Antibody Fv variants against the transcriptional regulator YesS

The target is the HTH-type transcriptional regulator YesS from Trichococcus.

Target sequence: MELARTFEEETKGQQLHQNQVVTEALAIIEKDYRTLSLEMLAQQLGFNKNYLGNLIKKETGDTFKQLLQRQRMLHAHHLLLYSNYSMEEISEEIGYLDTSYFFRSFKKTHGKTPGQIREEALHRDL

Starting Fv, numbered sequentially along each chain: VH: QVQLVQSGAEVKKPGASVKVSCKASGYTFTDFVINWVRQAPGQGLEWMGEINPWYGDTYYDEKFQGRVTMTRDTSISTAYMELSRLRSDDTAVYYCARGPIEIGQPDVYWGQGTTVTVSS VL: DIQMTQSPSFLSASVGDRVTITCRASQSIGSSLAWYQQKPEKAPKRLIYKASTLASGVPSRFSGSGSGTEFTLTISSLQPEDFATYYCQQIYGLPYTFGQGTKLEIK

Predicted structure:
Amino acid sequence: MELARTFEEETKGQQLHQNQVVTEALAIIEKDYRTLSLEMLAQQLGFNKNYLGNLIKKETGDTFKQLLQRQRMLHAHHLLLYSNYSMEEISEEIGYLDTSYFFRSFKKTHGKTPGQIREEALHRDL
Amino acid sequence: QVQLVQSGAEVKKPGASVKVSCKASGYTFTDFVINWVRQAPGQGLEWMGEINPWYGDTYYDEKFQGRVTMTRDTSISTAYMELSRLRSDDTAVYYCARGPIEIGQPDVYWGQGTTVTVSS
Amino acid sequence: DIQMTQSPSFLSASVGDRVTITCRASQSIGSSLAWYQQKPEKAPKRLIYKASTLASGVPSRFSGSGSGTEFTLTISSLQPEDFATYYCQQIYGLPYTFGQGTKLEIK
Repeated sequence: MELARTFEEETKGQQLHQNQVVTEALAIIEKDYRTLSLEMLAQQLGFNKNYLGNLIKKETGDTFKQLLQRQRMLHAHHLLLYSNYSMEEISEEIGYLDTSYFFRSFKKTHGKTPGQIREEALHRDL
Repeated sequence: QVQLVQSGAEVKKPGASVKVSCKASGYTFTDFVINWVRQAPGQGLEWMGEINPWYGDTYYDEKFQGRVTMTRDTSISTAYMELSRLRSDDTAVYYCARGPIEIGQPDVYWGQGTTVTVSS
Repeated sequence: DIQMTQSPSFLSASVGDRVTITCRASQSIGSSLAWYQQKPEKAPKRLIYKASTLASGVPSRFSGSGSGTEFTLTISSLQPEDFATYYCQQIYGLPYTFGQGTKLEIK
């Protein structure tokens, strides 16, 4: 009884702490998506990179890279609609060195190329 | 530590196939694209294609289209490049490389290279 | 395909010289260019990315410049260990083509 209760309290406390760490990680990803790496995130939070990566996957169902890509694609979509940035400028602004990778990732996420999205937005206004 | 370790040297006859492996360690294998680059003796670097290990999708230079197949096994963090119907001018060192995709992880890592010799 | 043309193809220089290698793209690639150094029987080593950013651990005597279609690699004071072949590569669009290389020999 007492040992089982103590174990349950320690397990519950550890889970709450892990949820808070992941919540902080997600906030940092949302803010710093452009340049963030898992190593930088782990260093900022004071954890081993592999431990943090596994914890993020466990708690969110997604890898660090998948979460980062989600934030980047959201921001890219906004820039396509509300800026005059070129495709290369958008790619760099959201943190990619490889513009072709941006195009393919965007198309996988939105079902259309960045150019198609921007062109459709122009036609809707007309 | 990020490491790409390739399979050993191969000697093949014309018409045969070769499959080179590239085992990755020290990072999340599915998070980065793997490029394949070859270099014939005394020649420059020649980009062959890439594979995204997460989705398994590939892009091949048209020069190799129809003869090259790039695959991966995510359970053992290994990428493969298979080149079929080998000719003597396929004699080269074949490299795998983890290329830079992102500003935040700009580092590039190369395998040690795999020598493939095609001779009668 | 985006073609990358390097000049010169061959260069001979003395220790201490300033060396310049150029790379020209067949279309604009913005700043999506990398420079590689390759020594005999070794994998290539990246020196510069995004046209002008020095890679980690690369000596400061190496620098890159340019954007659009014309790019330059400069070695400000050539050292004996800089004997190598140098390649540019564009990463703007697939396929990620290399220049033909510049072989640098030290007199």

All structures and binding effects here are computed predictions that only experiments could confirm.

The first variant, VH W54H, ranks about the same as the starting design, which remains the incumbent. Tryptophan rests against target Q66, and histidine keeps that contact while adding a hydrogen bond to it. The new bond may simply offset the smaller ring.

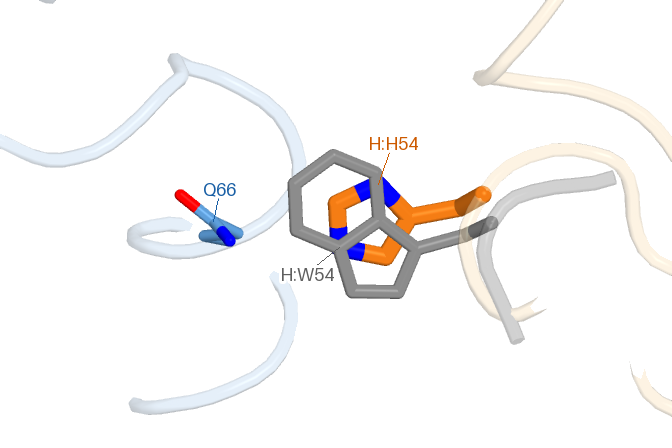
VH W54H beside target Q66, with the old side chain in gray, the new one in orange and the target's residues in blue. Each close-up shows one of several predicted models, with close polar atoms joined by dashes; the text goes by what most predictions agree on, which may be fewer bonds.

VL I91T is predicted to bind better and becomes the incumbent. This CDR-L3 isoleucine only grazes target L97, D98 and T99, and threonine makes no lasting contact. Elsewhere, VL S32 gains a hydrogen bond to target E88, while VH D31 loses contact with target K65. The benefit looks indirect: a smaller side chain may let neighboring loops settle.

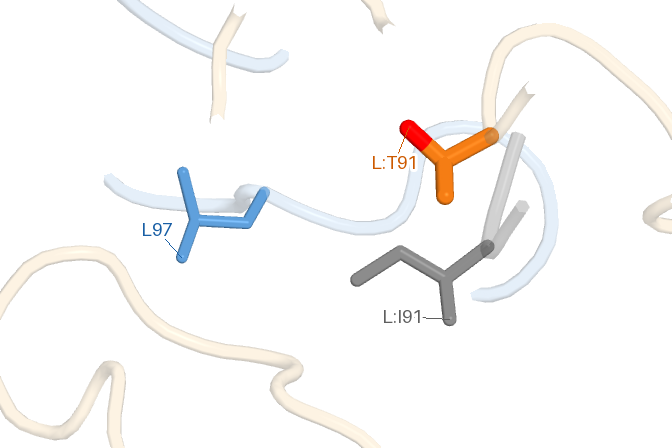
VL I91T with target L97.

Combining VH I101K and VH Q105T in CDR-H3 ranks far worse, and both are dropped. The isoleucine lies against target Y96 and Y101 and shares a backbone hydrogen bond with target L97, whereas the glutamine only brushes target S37. The variant cannot be placed reliably on the target. A charge at the aromatic patch is a plausible cause, but the swaps are not separated.

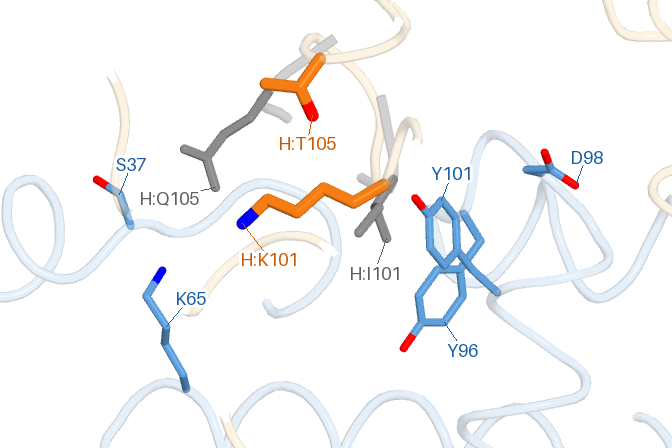
VH I101K and VH Q105T with target S37, K65, Y96, D98 and Y101.

VH G104T is predicted to strengthen binding and is carried forward. Glycine at this CDR-H3 position hardly reaches target T35, while threonine supplies a side chain that fits against it. VH D31 also gains a salt bridge to target K65, and VH P100 meets target L97. Filling a small gap may help seat the whole loop.

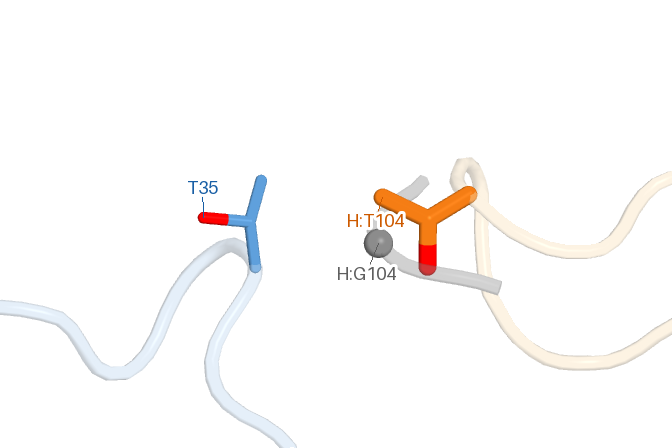
VH G104T with target T35.

With VH E102V, the Fv is far less likely to bind, by the model, so the incumbent stays. The CDR-H3 glutamate forms a salt bridge with target R72, which a short, nonpolar valine cannot replace. No dependable structure emerges for the variant, so blaming the lost charge pair is an inference.

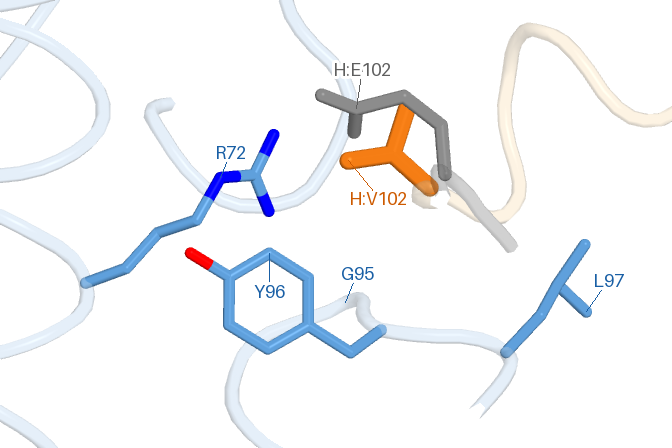
VH E102V with target R72, G95, Y96 and L97.

VH Y55D, in CDR-H2, ranks better and joins the incumbent. Tyrosine merely leans on target K108, whereas aspartate forms a salt bridge with it. Pairing the lysine's charge appears to be worth more than covering it with a ring, even though VL K50 loses a salt bridge to target E88.

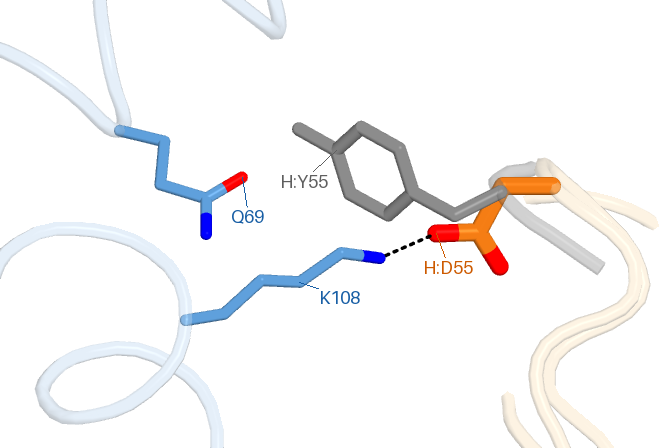
VH Y55D with target Q69 and K108.

VH W54T leaves predicted binding essentially unchanged and is not adopted. The tryptophan's contacts with target K65 and Q66 give way to a hydrogen bond from threonine to K65. As with histidine, this CDR-H2 position seems able to trade bulk for a polar contact.

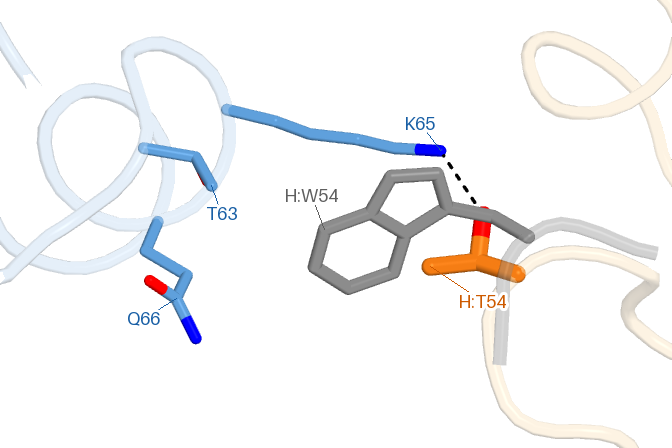
VH W54T with target T63, K65 and Q66.

VL K50I is predicted to weaken binding, and the CDR-L2 lysine stays. Both side chains touch target L97, but only lysine can donate a hydrogen bond to its backbone. VL Y92 also loses contact with target F103, VL Y96 shifts its hydrogen bond from target S100 to D98, and VH E50 comes near the like charge of that aspartate. Hydrophobic contact alone seems insufficient here.

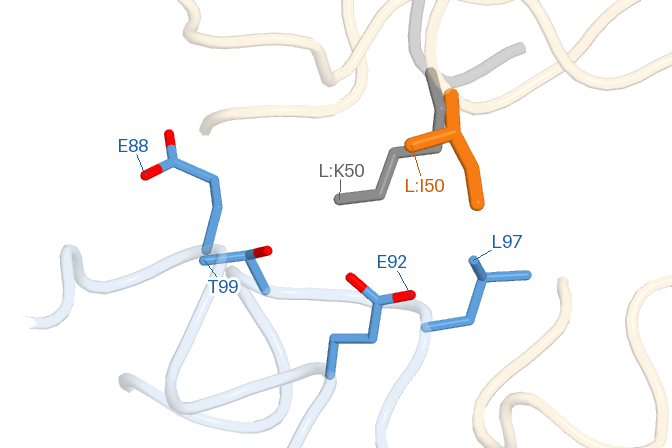
VL K50I with target E88, E92, L97 and T99.

The CDR-H2 pair VH E50Y and VH D57Q is predicted to bind worse and is set aside. In the incumbent, the glutamate forms a salt bridge with target R104, and the aspartate pairs with both target R104 and K108. Tyrosine still touches and hydrogen-bonds to the arginine, but glutamine scarcely reaches it. Neutral groups appear to serve this basic patch less well, though each swap's share of the loss is unknown.

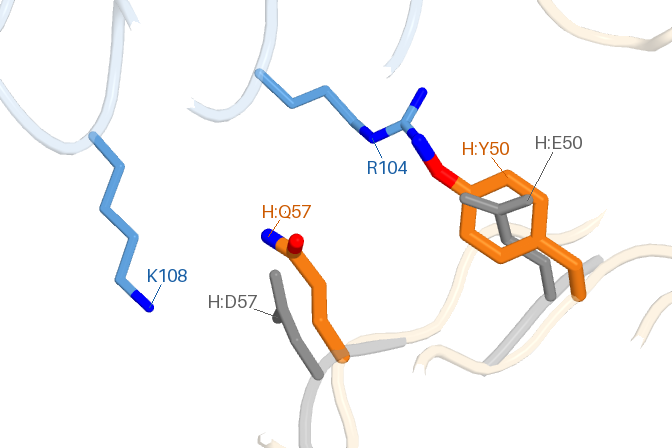
VH E50Y and VH D57Q with target R104 and K108.

VL I29R with VL G30S ranks roughly level with the incumbent, which is retained. Both original CDR-L1 residues only skim target E88. Arginine finds no stable partner, while serine sits against that glutamate and hydrogen-bonds to it, and VL K50 regains its salt bridge there. The contacts do not explain why these additions bring no gain.

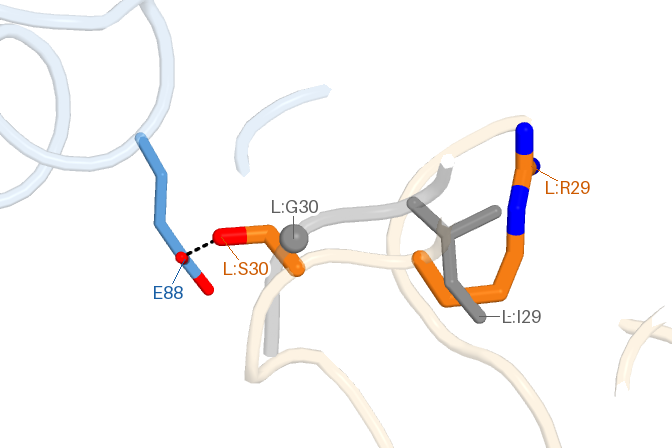
VL I29R and VL G30S with target E88.

Together, VL S32Q and VL G93F make the Fv more likely to bind, by the model, and both are kept. In CDR-L1, serine already hydrogen-bonds to target E88. The longer glutamine still bonds there, but also lies along target E88, D98 and T99 and hydrogen-bonds to the backbone of target L97 and T99. In CDR-L3, a glycine that hardly meets target S100 becomes a phenylalanine set against target F103.

Around them, VL S31 adds a hydrogen bond to target E88, and VL T91 and VL Y96 engage target D98, while VL K50 gives up its bond to the target L97 backbone. The gain could come from the polar network, the aromatic contact or both.

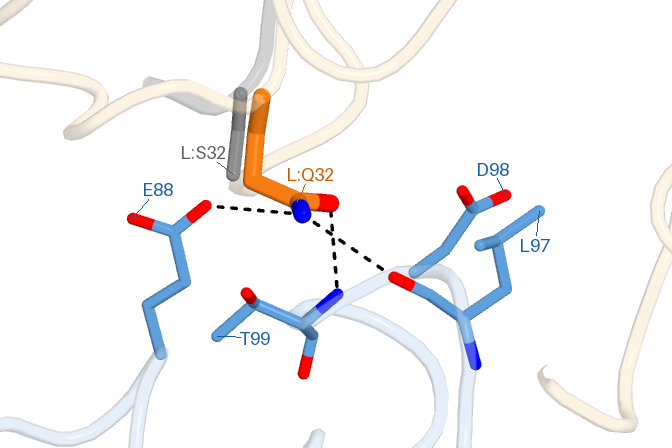
VL S32Q with target E88, L97, D98 and T99.

VH I101F is predicted to bind far worse and is discarded. Like isoleucine, phenylalanine contacts target Y96 and Y101 and keeps the backbone hydrogen bond with target L97, so its own contacts do not explain the drop. Elsewhere, VH I103 trades target E92 for R34 and T35, VH W54 loses target K65, and VL T91 loses target D98. The larger ring may push CDR-H3 out of position.

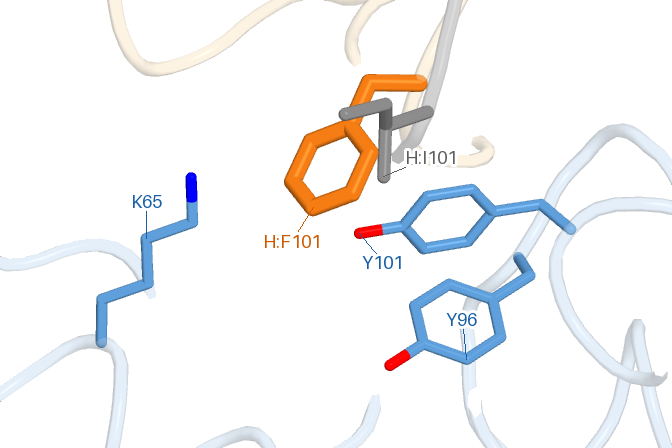
VH I101F with target K65, Y96 and Y101.

The variant carrying VH E102D and VL T91R ranks far worse, leaving the incumbent in place. Aspartate keeps the salt bridge to target R72 and adds another to target K65, and arginine forms one with target D98, which threonine only rests against. However, VH D57 loses its salt bridge to target R104, VH I103 leaves target E92, and VL Q32 loses its hydrogen bond to target E88. The new charge pairs may come at the expense of the wider fit, though neither swap can be singled out.

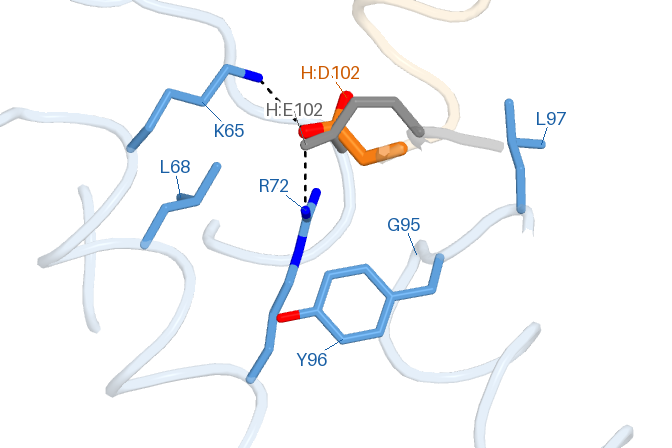
VH E102D with target K65, L68, R72, G95, Y96 and L97.

VH E102Y plus VL L94W is predicted to weaken binding, and neither is kept. Tyrosine lies against target R72 and Y96 but forfeits the glutamate's salt bridge. In CDR-L3, tryptophan contacts target R104 as leucine does, while VL Y96 loses its hydrogen bond to target D98. A cost for removing the acid would agree with the valine result, although the tryptophan may also contribute.

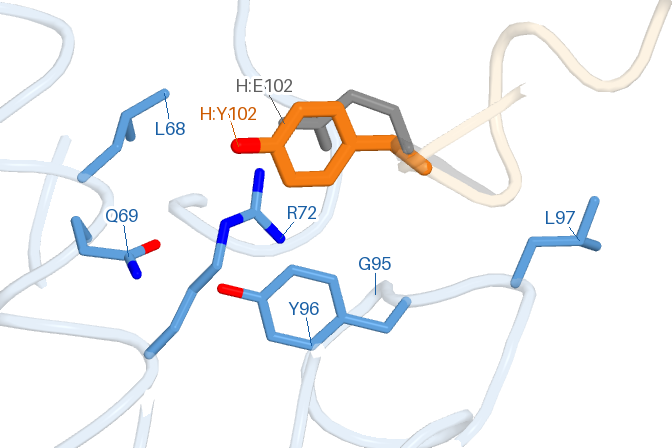
VH E102Y with target L68, Q69, R72, G95, Y96 and L97.

VL T91M ranks worse, so threonine stays. Threonine now touches target D98, whereas methionine holds no consistent contact. VL Q32 loses its contact with that aspartate and its bond to the target L97 backbone, and VH E50 approaches the like charge of target D98. Taken with the isoleucine and arginine variants, this suggests that larger side chains here disturb their neighbors.

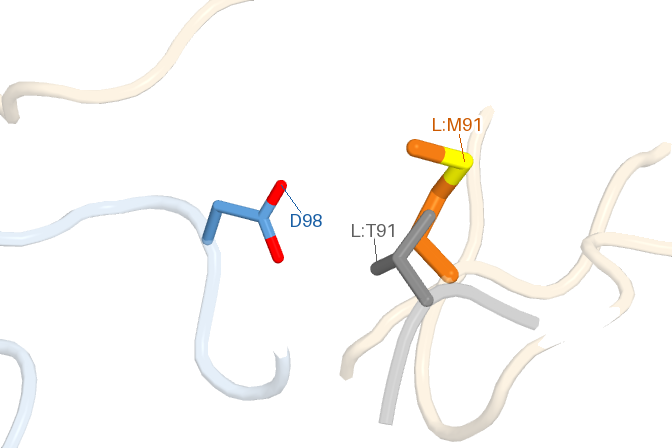
VL T91M with target D98.

VH T28I makes no appreciable difference to predicted binding, and the incumbent stands. Either side chain at this CDR-H1 position has only a glancing contact with target K49, probably too peripheral for its polarity to matter.

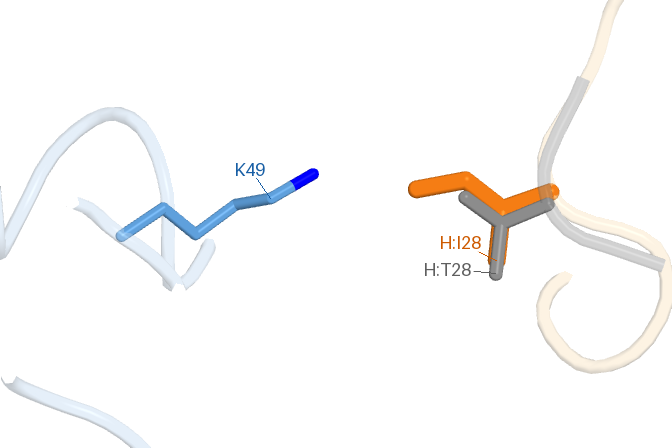
VH T28I with target K49.

With VH D55R and VH I103V, the design is far less likely to bind, by the model, and the pair is dropped. Arginine replaces the salt bridge to target K108 with a nearby like charge, and VH D57 loses its bridge to target R104. In CDR-H3, valine keeps the backbone hydrogen bond with target G95 and the contacts with target G95 and L97, but exchanges target E92 for Y96. Repulsion is the more obvious explanation, but the valine is not tested alone.

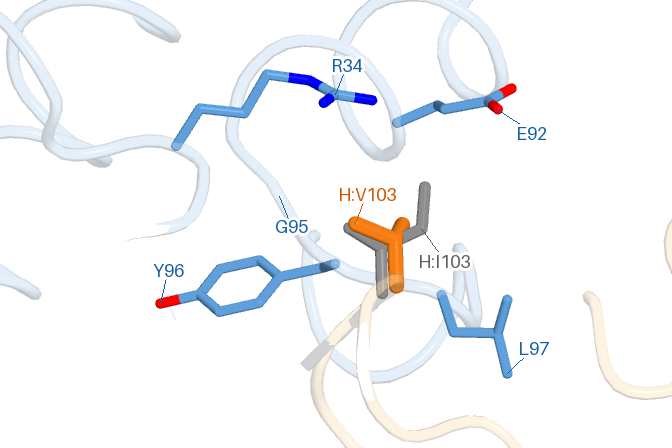
VH I103V with target R34, E92, G95, Y96 and L97.

The best design overall carries VH Y55D and G104T with VL S32Q, I91T and G93F. It ranks far better than the start, and its interface is modelled with confidence.

Final sequences: VH: QVQLVQSGAEVKKPGASVKVSCKASGYTFTDFVINWVRQAPGQGLEWMGEINPWDGDTYYDEKFQGRVTMTRDTSISTAYMELSRLRSDDTAVYYCARGPIEITQPDVYWGQGTTVTVSS VL: DIQMTQSPSFLSASVGDRVTITCRASQSIGSQLAWYQQKPEKAPKRLIYKASTLASGVPSRFSGSGSGTEFTLTISSLQPEDFATYYCQQTYFLPYTFGQGTKLEIK

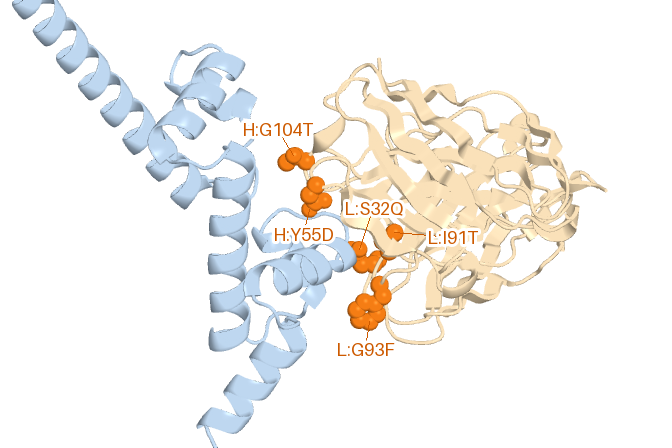
The final complex, with the target in pale blue, the binder in pale orange and the side chains that differ from the start as orange spheres.

Against this target, the predictions favor a CDR-H3 that fits closely along the loop from target G95 to L97. VH I101 and VH I103 combine aliphatic contact with backbone hydrogen bonds there, and a threonine at VH 104 reaches target T35. They also favor acids facing the target's basic residues: VH E102 against R72, VH D55 against K108, and VH E50 and D57, tested only together, against R104.

On the VL side, the preference is for long hydrogen-bonding side chains, VL Q32 and VL K50, near target E88, E92 and L97, with a small threonine at VL 91. An aromatic VL F93 against target F103 is favored in combination with VL Q32. VH 28, VH 54, VL 29 and VL 30 tolerate the swaps tried without gaining from them. The predictions argue against a ring, and probably a charge, at VH 101, against bulk at VL 91 or a purely hydrophobic VL 50, and against neutralizing or reversing those VH acids. New contacts do not reliably improve predicted binding, especially when established ones are lost elsewhere.